The starting design is a 77-residue helical minibinder, modelled against accessory secretory protein Asp3 from Streptococcus.

Target sequence: MFRNKKSEILWGLNHKAYMYGSKIVKRQDGSVQFYNPLVPSGTEIQSWVAIQNYQADRTQPALPLLKKGHSYDLTANLEAVPTGSVFLKVSFLDRYDNEIKQLIEKSTHMTFIYPHEAYTYRISLLSAGVKELDFYNLKLEETGEEHV

Starting design: QSDEELYDELYEIYQNAYDEDIDALIAKMKPVLEKIEKYGDKEFKEDVKAFLRYLIRFEGNEEIKKFLRSYIKRLSQ

In silico complex, binder last:
Amino acid sequence: MFRNKKSEILWGLNHKAYMYGSKIVKRQDGSVQFYNPLVPSGTEIQSWVAIQNYQADRTQPALPLLKKGHSYDLTANLEAVPTGSVFLKVSFLDRYDNEIKQLIEKSTHMTFIYPHEAYTYRISLLSAGVKELDFYNLKLEETGEEHV
Amino acid sequence: QSDEELYDELYEIYQNAYDEDIDALIAKMKPVLEKIEKYGDKEFKEDVKAFLRYLIRFEGNEEIKKFLRSYIKRLSQ
Repeated sequence: MFRNKKSEILWGLNHKAYMYGSKIVKRQDGSVQFYNPLVPSGTEIQSWVAIQNYQADRTQPALPLLKKGHSYDLTANLEAVPTGSVFLKVSFLDRYDNEIKQLIEKSTHMTFIYPHEAYTYRISLLSAGVKELDFYNLKLEETGEEHV
Repeated sequence: QSDEELYDELYEIYQNAYDEDIDALIAKMKPVLEKIEKYGDKEFKEDVKAFLRYLIRFEGNEEIKKFLRSYIKRLSQ
């Protein structure tokens, strides 16, 4: 296997975290304490992107390149207050940054198949009323192979 | 022979490669990288090097990583 089947993704430094009125403390191990009692429901707390097309910014993408038609497990290792107040979202994008499909899971675990038509993808944490968040990492693991 | 077409060709070669055939992956990528080395301007070469570094971050195979690092060096000359 020439690509890693399992990836760990940390919070990151310059990604699209929700900073409005938020207190964010980053620890030495890359874990994060997030506090904001006023986050609107549906807000993206943090997001991560894979590689974009040729003319995108040279920002280092946080997500690996996935195999089309393969199955993946996504786990967000975090503790939220109130319990269950963070959802997972995966957006699949074409080469023109148009969203062609999205998946939302009302938990911190999702399984998905990477669509053949996707050029790239984005992962987001959504607030369902979160006030406090201890975020450790995302784990992304290939769980099945489709061979043609 | 646009820069975007060459970049997308590398992207598609890597994304469509399966685990079984490292030699085929390298053989497909090499002629595209050689074209970029010969004809690419400095800005495009920097974009390609950034893509190769990204691939290395998530690549588990040492032979593929060695190949990718060699072209990062060549595109820097």

The binder lays its first and third helices across a surface made mostly of target loops. Helix 1 reaches the target's Tyr54, Lys68, Arg95 and Tyr119, while helix 3 covers target Ile51, Tyr54 and the stretch from Pro61 to Leu65. The loop after helix 3 meets the target's N-terminus.

All structures and binding changes here are computed, and none has been checked by experiment. Each candidate swaps binder residues in the reference, the best design so far, which is initially the starting design.

## Candidate 1

Problem: What does G60D do in the loop after helix 3?

Solution: The modelled interaction gets stronger, and this becomes the reference. Gly60 only grazes the target, whereas Asp60 rests against target Arg3 and hydrogen-bonds with target Asn4. Binder Phe58 loses its backbone bond to Asn4, but the loop appears better anchored.

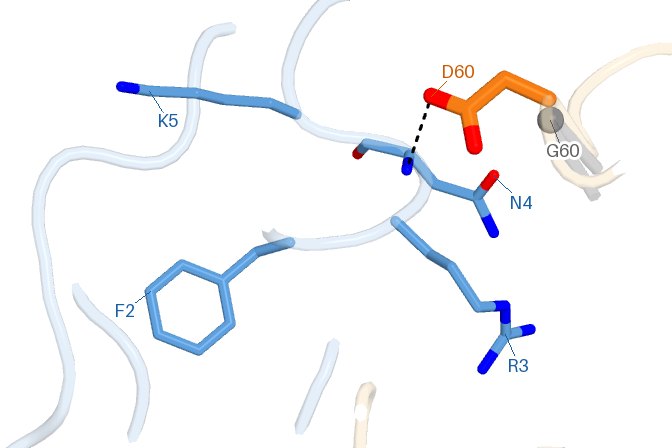
G60D beside target Phe2, Arg3, Asn4 and Lys5, with the old side chain gray, the new one orange and target residues blue. These views use one predicted model apiece and draw its polar contacts as dashes; only those that persist from model to model count as bonds in the text.

## Candidate 2

Problem: How does A17Q fare, just after helix 1?

Solution: It is a poorer predicted binder. Glutamine hydrogen-bonds to target Arg3, which alanine hardly reaches, but binder Arg57 loses its bond to target Gln60. The contacts give no clear cause.

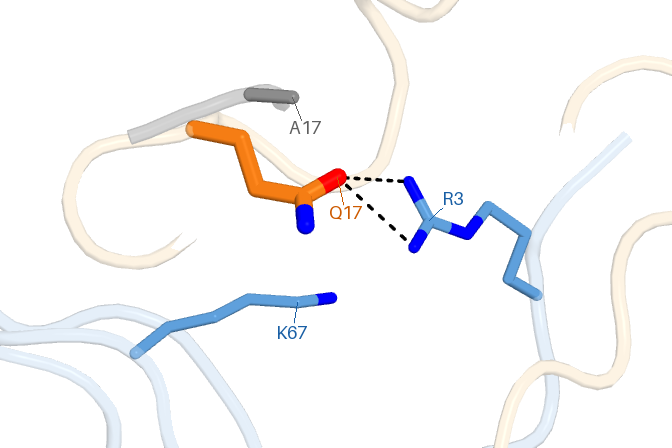
A17Q with target Arg3 and Lys67.

## Candidate 3

Problem: What follows from Y7L+D60V, in helix 1 and the loop after helix 3?

Solution: The predicted effect is strongly negative. Leu7 gives up tyrosine's contact with target Tyr54, and Val60 lies against target Arg3 and Asn4 without aspartate's hydrogen bonds. Either loss could be responsible.

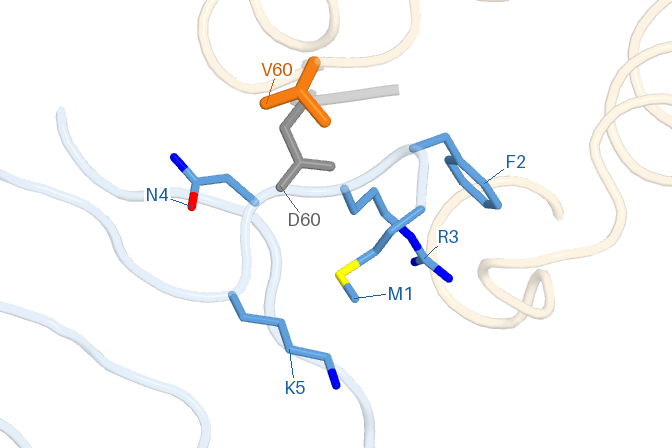
D60V with target Met1 through Lys5.

## Candidate 4

Problem: What happens with E43Y+E59Q, in helix 3 and the following loop?

Solution: The modelled interaction weakens. Glu43 only brushes target Arg58, and Tyr43 finds no steady partner. Neutral Gln59 forfeits glutamate's salt bridge to target Arg3 and hydrogen bond to target Asn4, a plausible but unisolated cause.

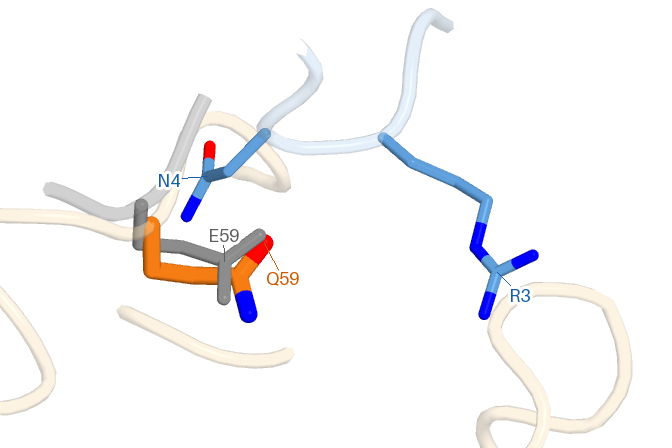
E59Q with target Arg3 and Asn4.

## Candidate 5

Problem: What does A50I do in helix 3?

Solution: Predicted binding is essentially unchanged, so the reference stays. Alanine scarcely meets target Gln60, and the larger isoleucine makes no lasting contact either.

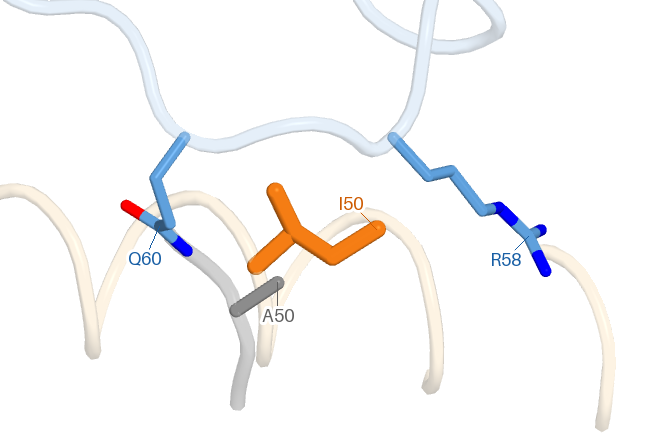
A50I with target Arg58 and Gln60.

## Candidate 6

Problem: How does Y7V fare in helix 1?

Solution: It is a much poorer predicted binder. Valine still touches target Tyr54, so mere contact seems insufficient. An aromatic ring probably covers that tyrosine better, which also fits the Y7L+D60V result.

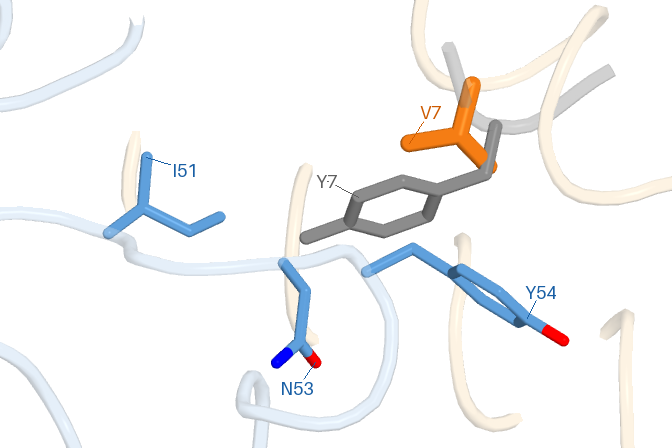
Y7V with target Ile51, Asn53 and Tyr54.

## Candidate 7

Problem: What is the effect of D8A in helix 1?

Solution: The modelled interaction gets far weaker. Asp8 forms a salt bridge with target Arg95, which small, uncharged alanine cannot replace. That charge pair appears central.

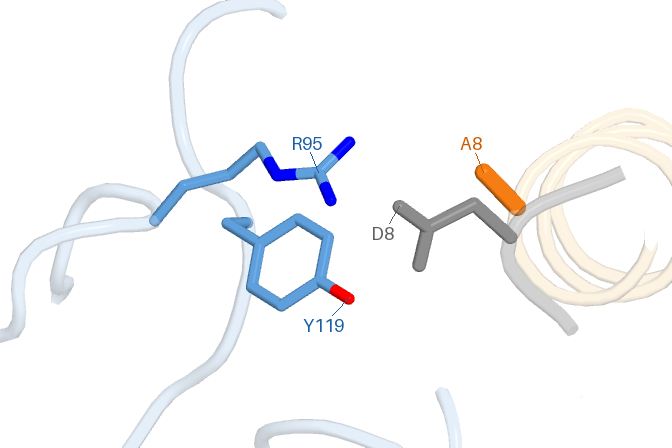
D8A with target Arg95 and Tyr119.

## Candidate 8

Problem: What does F58S do at the end of helix 3?

Solution: The predicted effect is negative. Phenylalanine lies against target Leu63 and Pro64, while Ser58 instead hydrogen-bonds to the backbone of target Asn4 and Leu65. These bonds apparently cannot repay the lost hydrophobic cover.

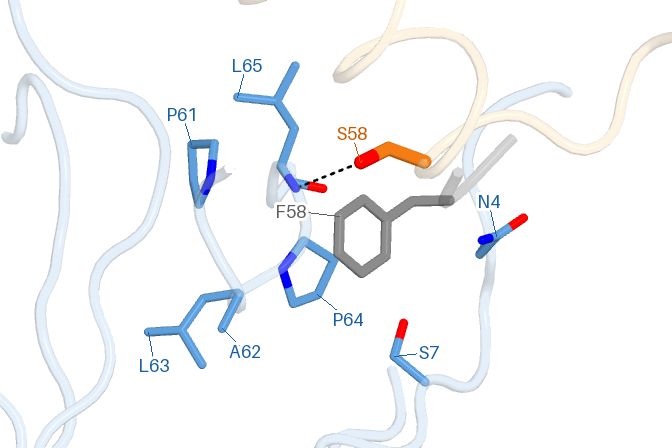
F58S with target Asn4, Ser7 and Pro61 through Leu65.

## Candidate 9

Problem: What comes of R57Q+E59K, where helix 3 meets its loop?

Solution: Predicted binding falls sharply. Gln57 loses arginine's hydrogen bonds to target Gln60 and Pro61, gaining a backbone bond to target Lys5. Lys59 still bonds to target Asn4, but its positive charge cannot pair with target Arg3. The two effects cannot be separated.

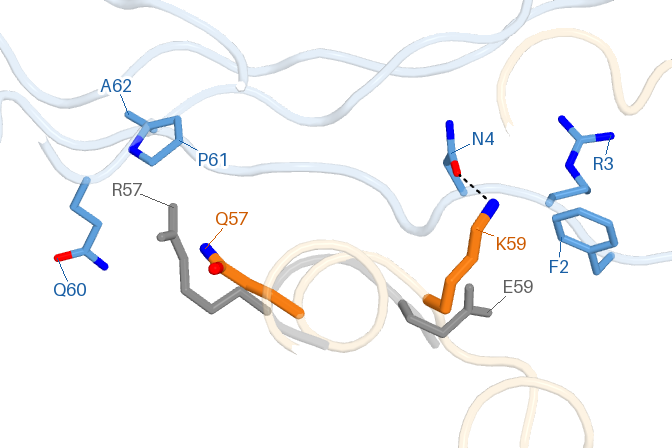
R57Q+E59K with target Phe2 through Asn4 and Gln60 through Ala62.

## Candidate 10

Problem: How does Y11K fare, midway along helix 1?

Solution: It is a better predicted binder and becomes the reference. Lysine loses tyrosine's contact with target Ile51, yet still lies along target Leu65 and Tyr119 and bonds to the Tyr119 backbone. Binder Asp8 now touches and hydrogen-bonds to Tyr119, perhaps helped by its slimmer neighbour.

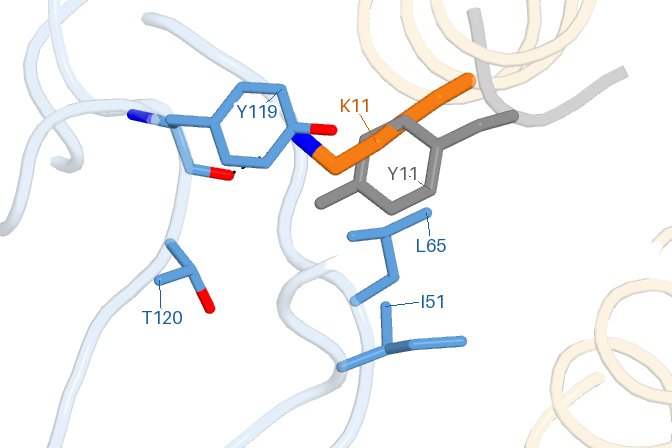
Y11K with target Ile51, Leu65, Tyr119 and Thr120.

## Candidate 11

Problem: What does Y7F+A50F do across helices 1 and 3?

Solution: The modelled interaction strengthens, making this the reference. Phe7 keeps a ring on target Tyr54 but drops the contact with target Asn53. Phe50 reaches target Arg58, Gln60 and Pro61, where alanine had no steady contact. That added surface may explain the gain, though neither swap is tested alone.

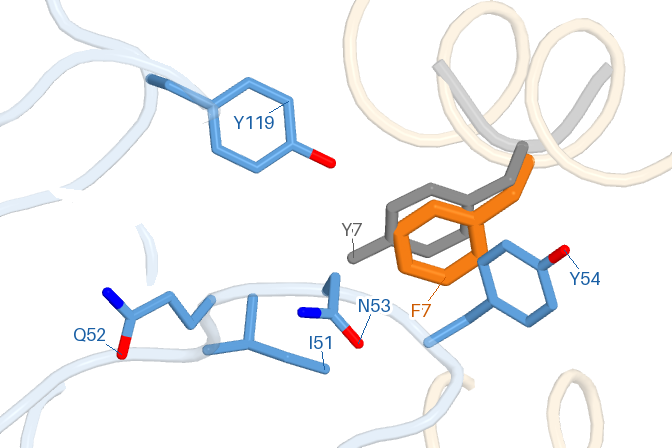
Y7F with target Ile51 through Tyr54 and Tyr119.

## Candidate 12

Problem: What happens with F58I in helix 3?

Solution: The predicted effect is negative. Isoleucine trades target Leu63 for Leu65 while keeping Pro64, and binder Phe51 and Leu55 lose touch with Leu65. With serine also falling short, the ring's shape seems to matter beyond its hydrophobicity.

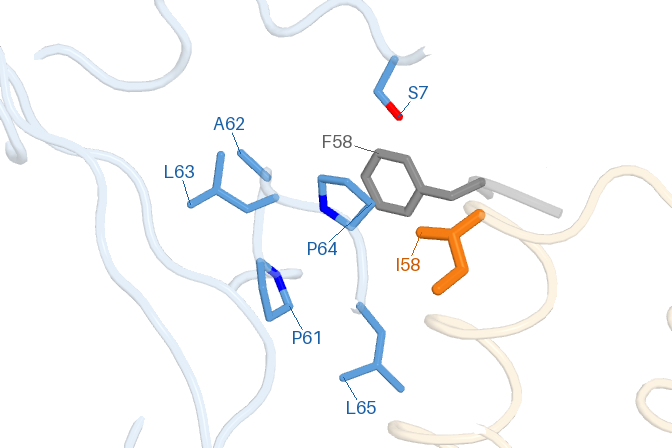
F58I with target Ser7 and Pro61 through Leu65.

## Candidate 13

Problem: How does E4Y+N16R fare, at opposite ends of helix 1?

Solution: This is a poorer predicted binder. Tyr4 adds a hydrogen bond to target Tyr54 but surrenders glutamate's salt bridge to target Arg95. Asn16 only skims target Lys68, and Arg16 holds nothing. The lost bridge is a likely, though unproven, cause.

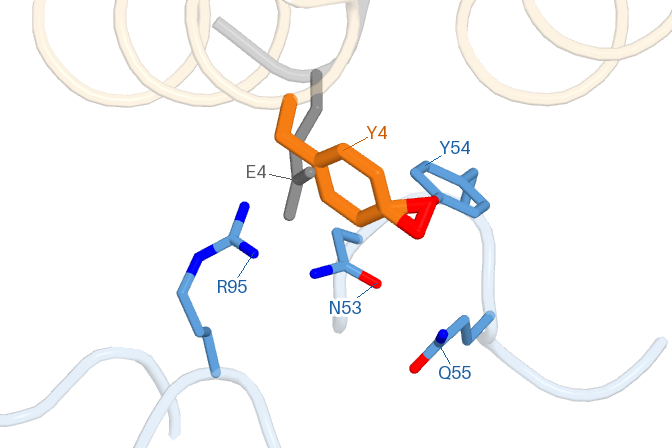
E4Y with target Asn53, Tyr54, Gln55 and Arg95.

## Candidate 14

Problem: What does Y14F do in helix 1?

Solution: The modelled interaction gets weaker. Tyrosine only lightly touches target Arg3, Asn4 and Leu65, and phenylalanine settles onto Leu65. However, binder Asp19 loses contact with target Phe2, as do binder Glu59 and Ile64 with Arg3. The hydroxyl may indirectly help position the target's N-terminus.

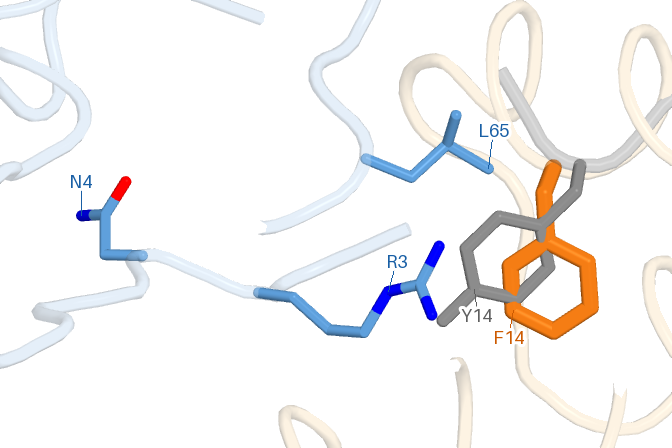
Y14F with target Arg3, Asn4 and Leu65.

## Candidate 15

Problem: What is the effect of I22Y in helix 2?

Solution: The predicted effect is about neutral, and the reference stands. Tyrosine reaches target Arg3 where isoleucine has no steady contact, but this peripheral addition seems to count for little.

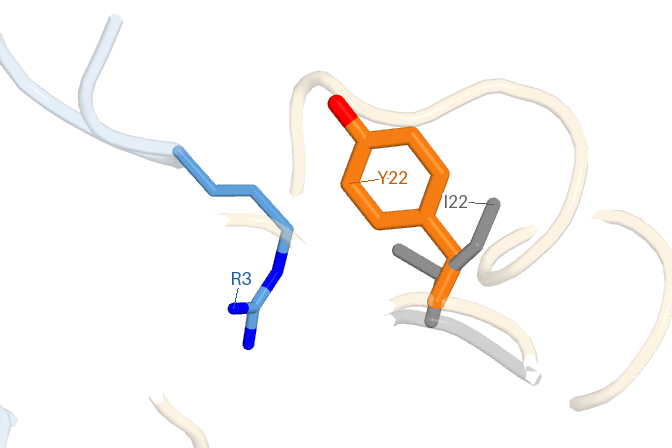
I22Y with target Arg3.

## Candidate 16

Problem: How does Q15K fare, late in helix 1?

Solution: It is a far poorer predicted binder. Gln15 hydrogen-bonds to the backbone of target Leu66 and Lys68. Lysine still touches target Leu65 and Lys68, but loses those bonds and puts a positive charge beside Lys68. Both changes probably hurt.

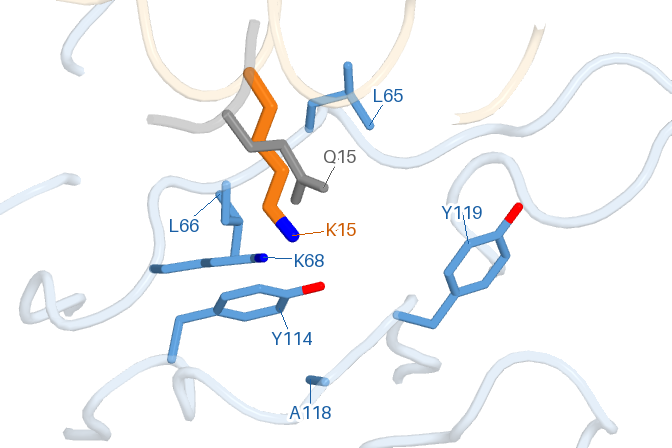
Q15K with target Leu65, Leu66, Lys68, Tyr114, Ala118 and Tyr119.

## Candidate 17

Problem: What follows from Y54F in binder helix 3?

Solution: The modelled interaction weakens. The binder's tyrosine hydrogen-bonds to the backbone of target Ile51, Leu63 and Leu65. Phenylalanine lacks the hydroxyl for this and also loses contact with target Pro64 and Leu65, suggesting that the hydroxyl seats the ring.

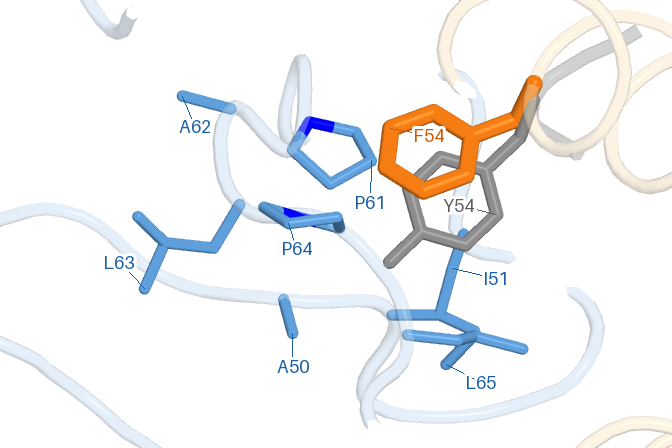
Y54F with target Ala50, Ile51 and Pro61 through Leu65.

## Candidate 18

Problem: What does D19L do in the loop after helix 1?

Solution: The predicted effect is negative. Asp19 touches target Phe2, bonds to the backbone of target Arg3 and pairs with target Lys67, whereas leucine merely grazes Lys67. These losses seem to outweigh removing a like charge near target Glu142.

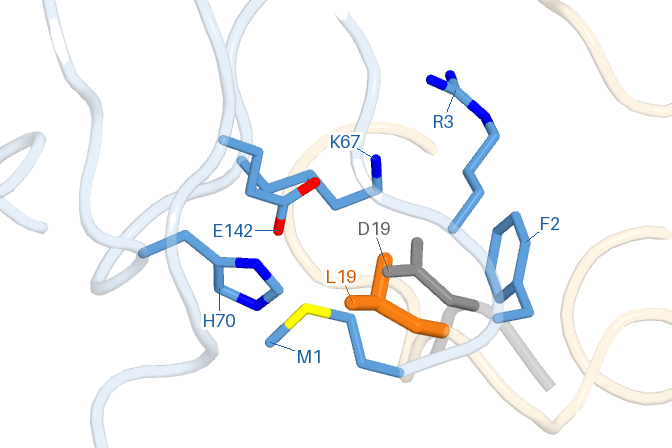
D19L with target Met1 through Arg3, Lys67, His70 and Glu142.

## What the predictions favor

The best design is candidate 11, which carries Y7F+Y11K+A50F+G60D. It is a far better predicted binder than the start, and its interface is modelled with confidence.

Final design: QSDEELFDELKEIYQNAYDEDIDALIAKMKPVLEKIEKYGDKEFKEDVKFFLRYLIRFEDNEEIKKFLRSYIKRLSQ

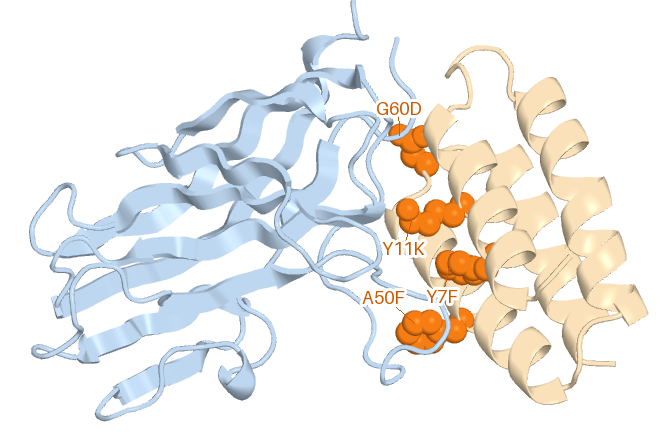
The final complex, with the target pale blue, the binder pale orange and side chains that differ from the start as orange spheres.

The predictions favor an aromatic core on the binder: a ring at position 7 against target Tyr54, Phe58 on target Leu63 and Pro64, and Tyr54 with its hydroxyl bonded to the target's loop backbone. Phe50 probably extends this core. On helix 1, they prefer lysine to tyrosine at 11, tyrosine to phenylalanine at 14, and backbone-bonding glutamine to lysine at 15.

Around the core, they favor acids on the binder: Asp8 facing target Arg95, Asp19 facing target Lys67 and Asp60 bonded to target Asn4. Binder Glu4, Arg57 and Glu59 also look worth keeping, though each is changed only alongside another swap.

The models argue against replacing the core rings with smaller side chains, breaking salt bridges, or placing a positive charge beside target Lys68. An extra contact at the rim, as from binder position 17 or 22, brings no predicted gain on its own.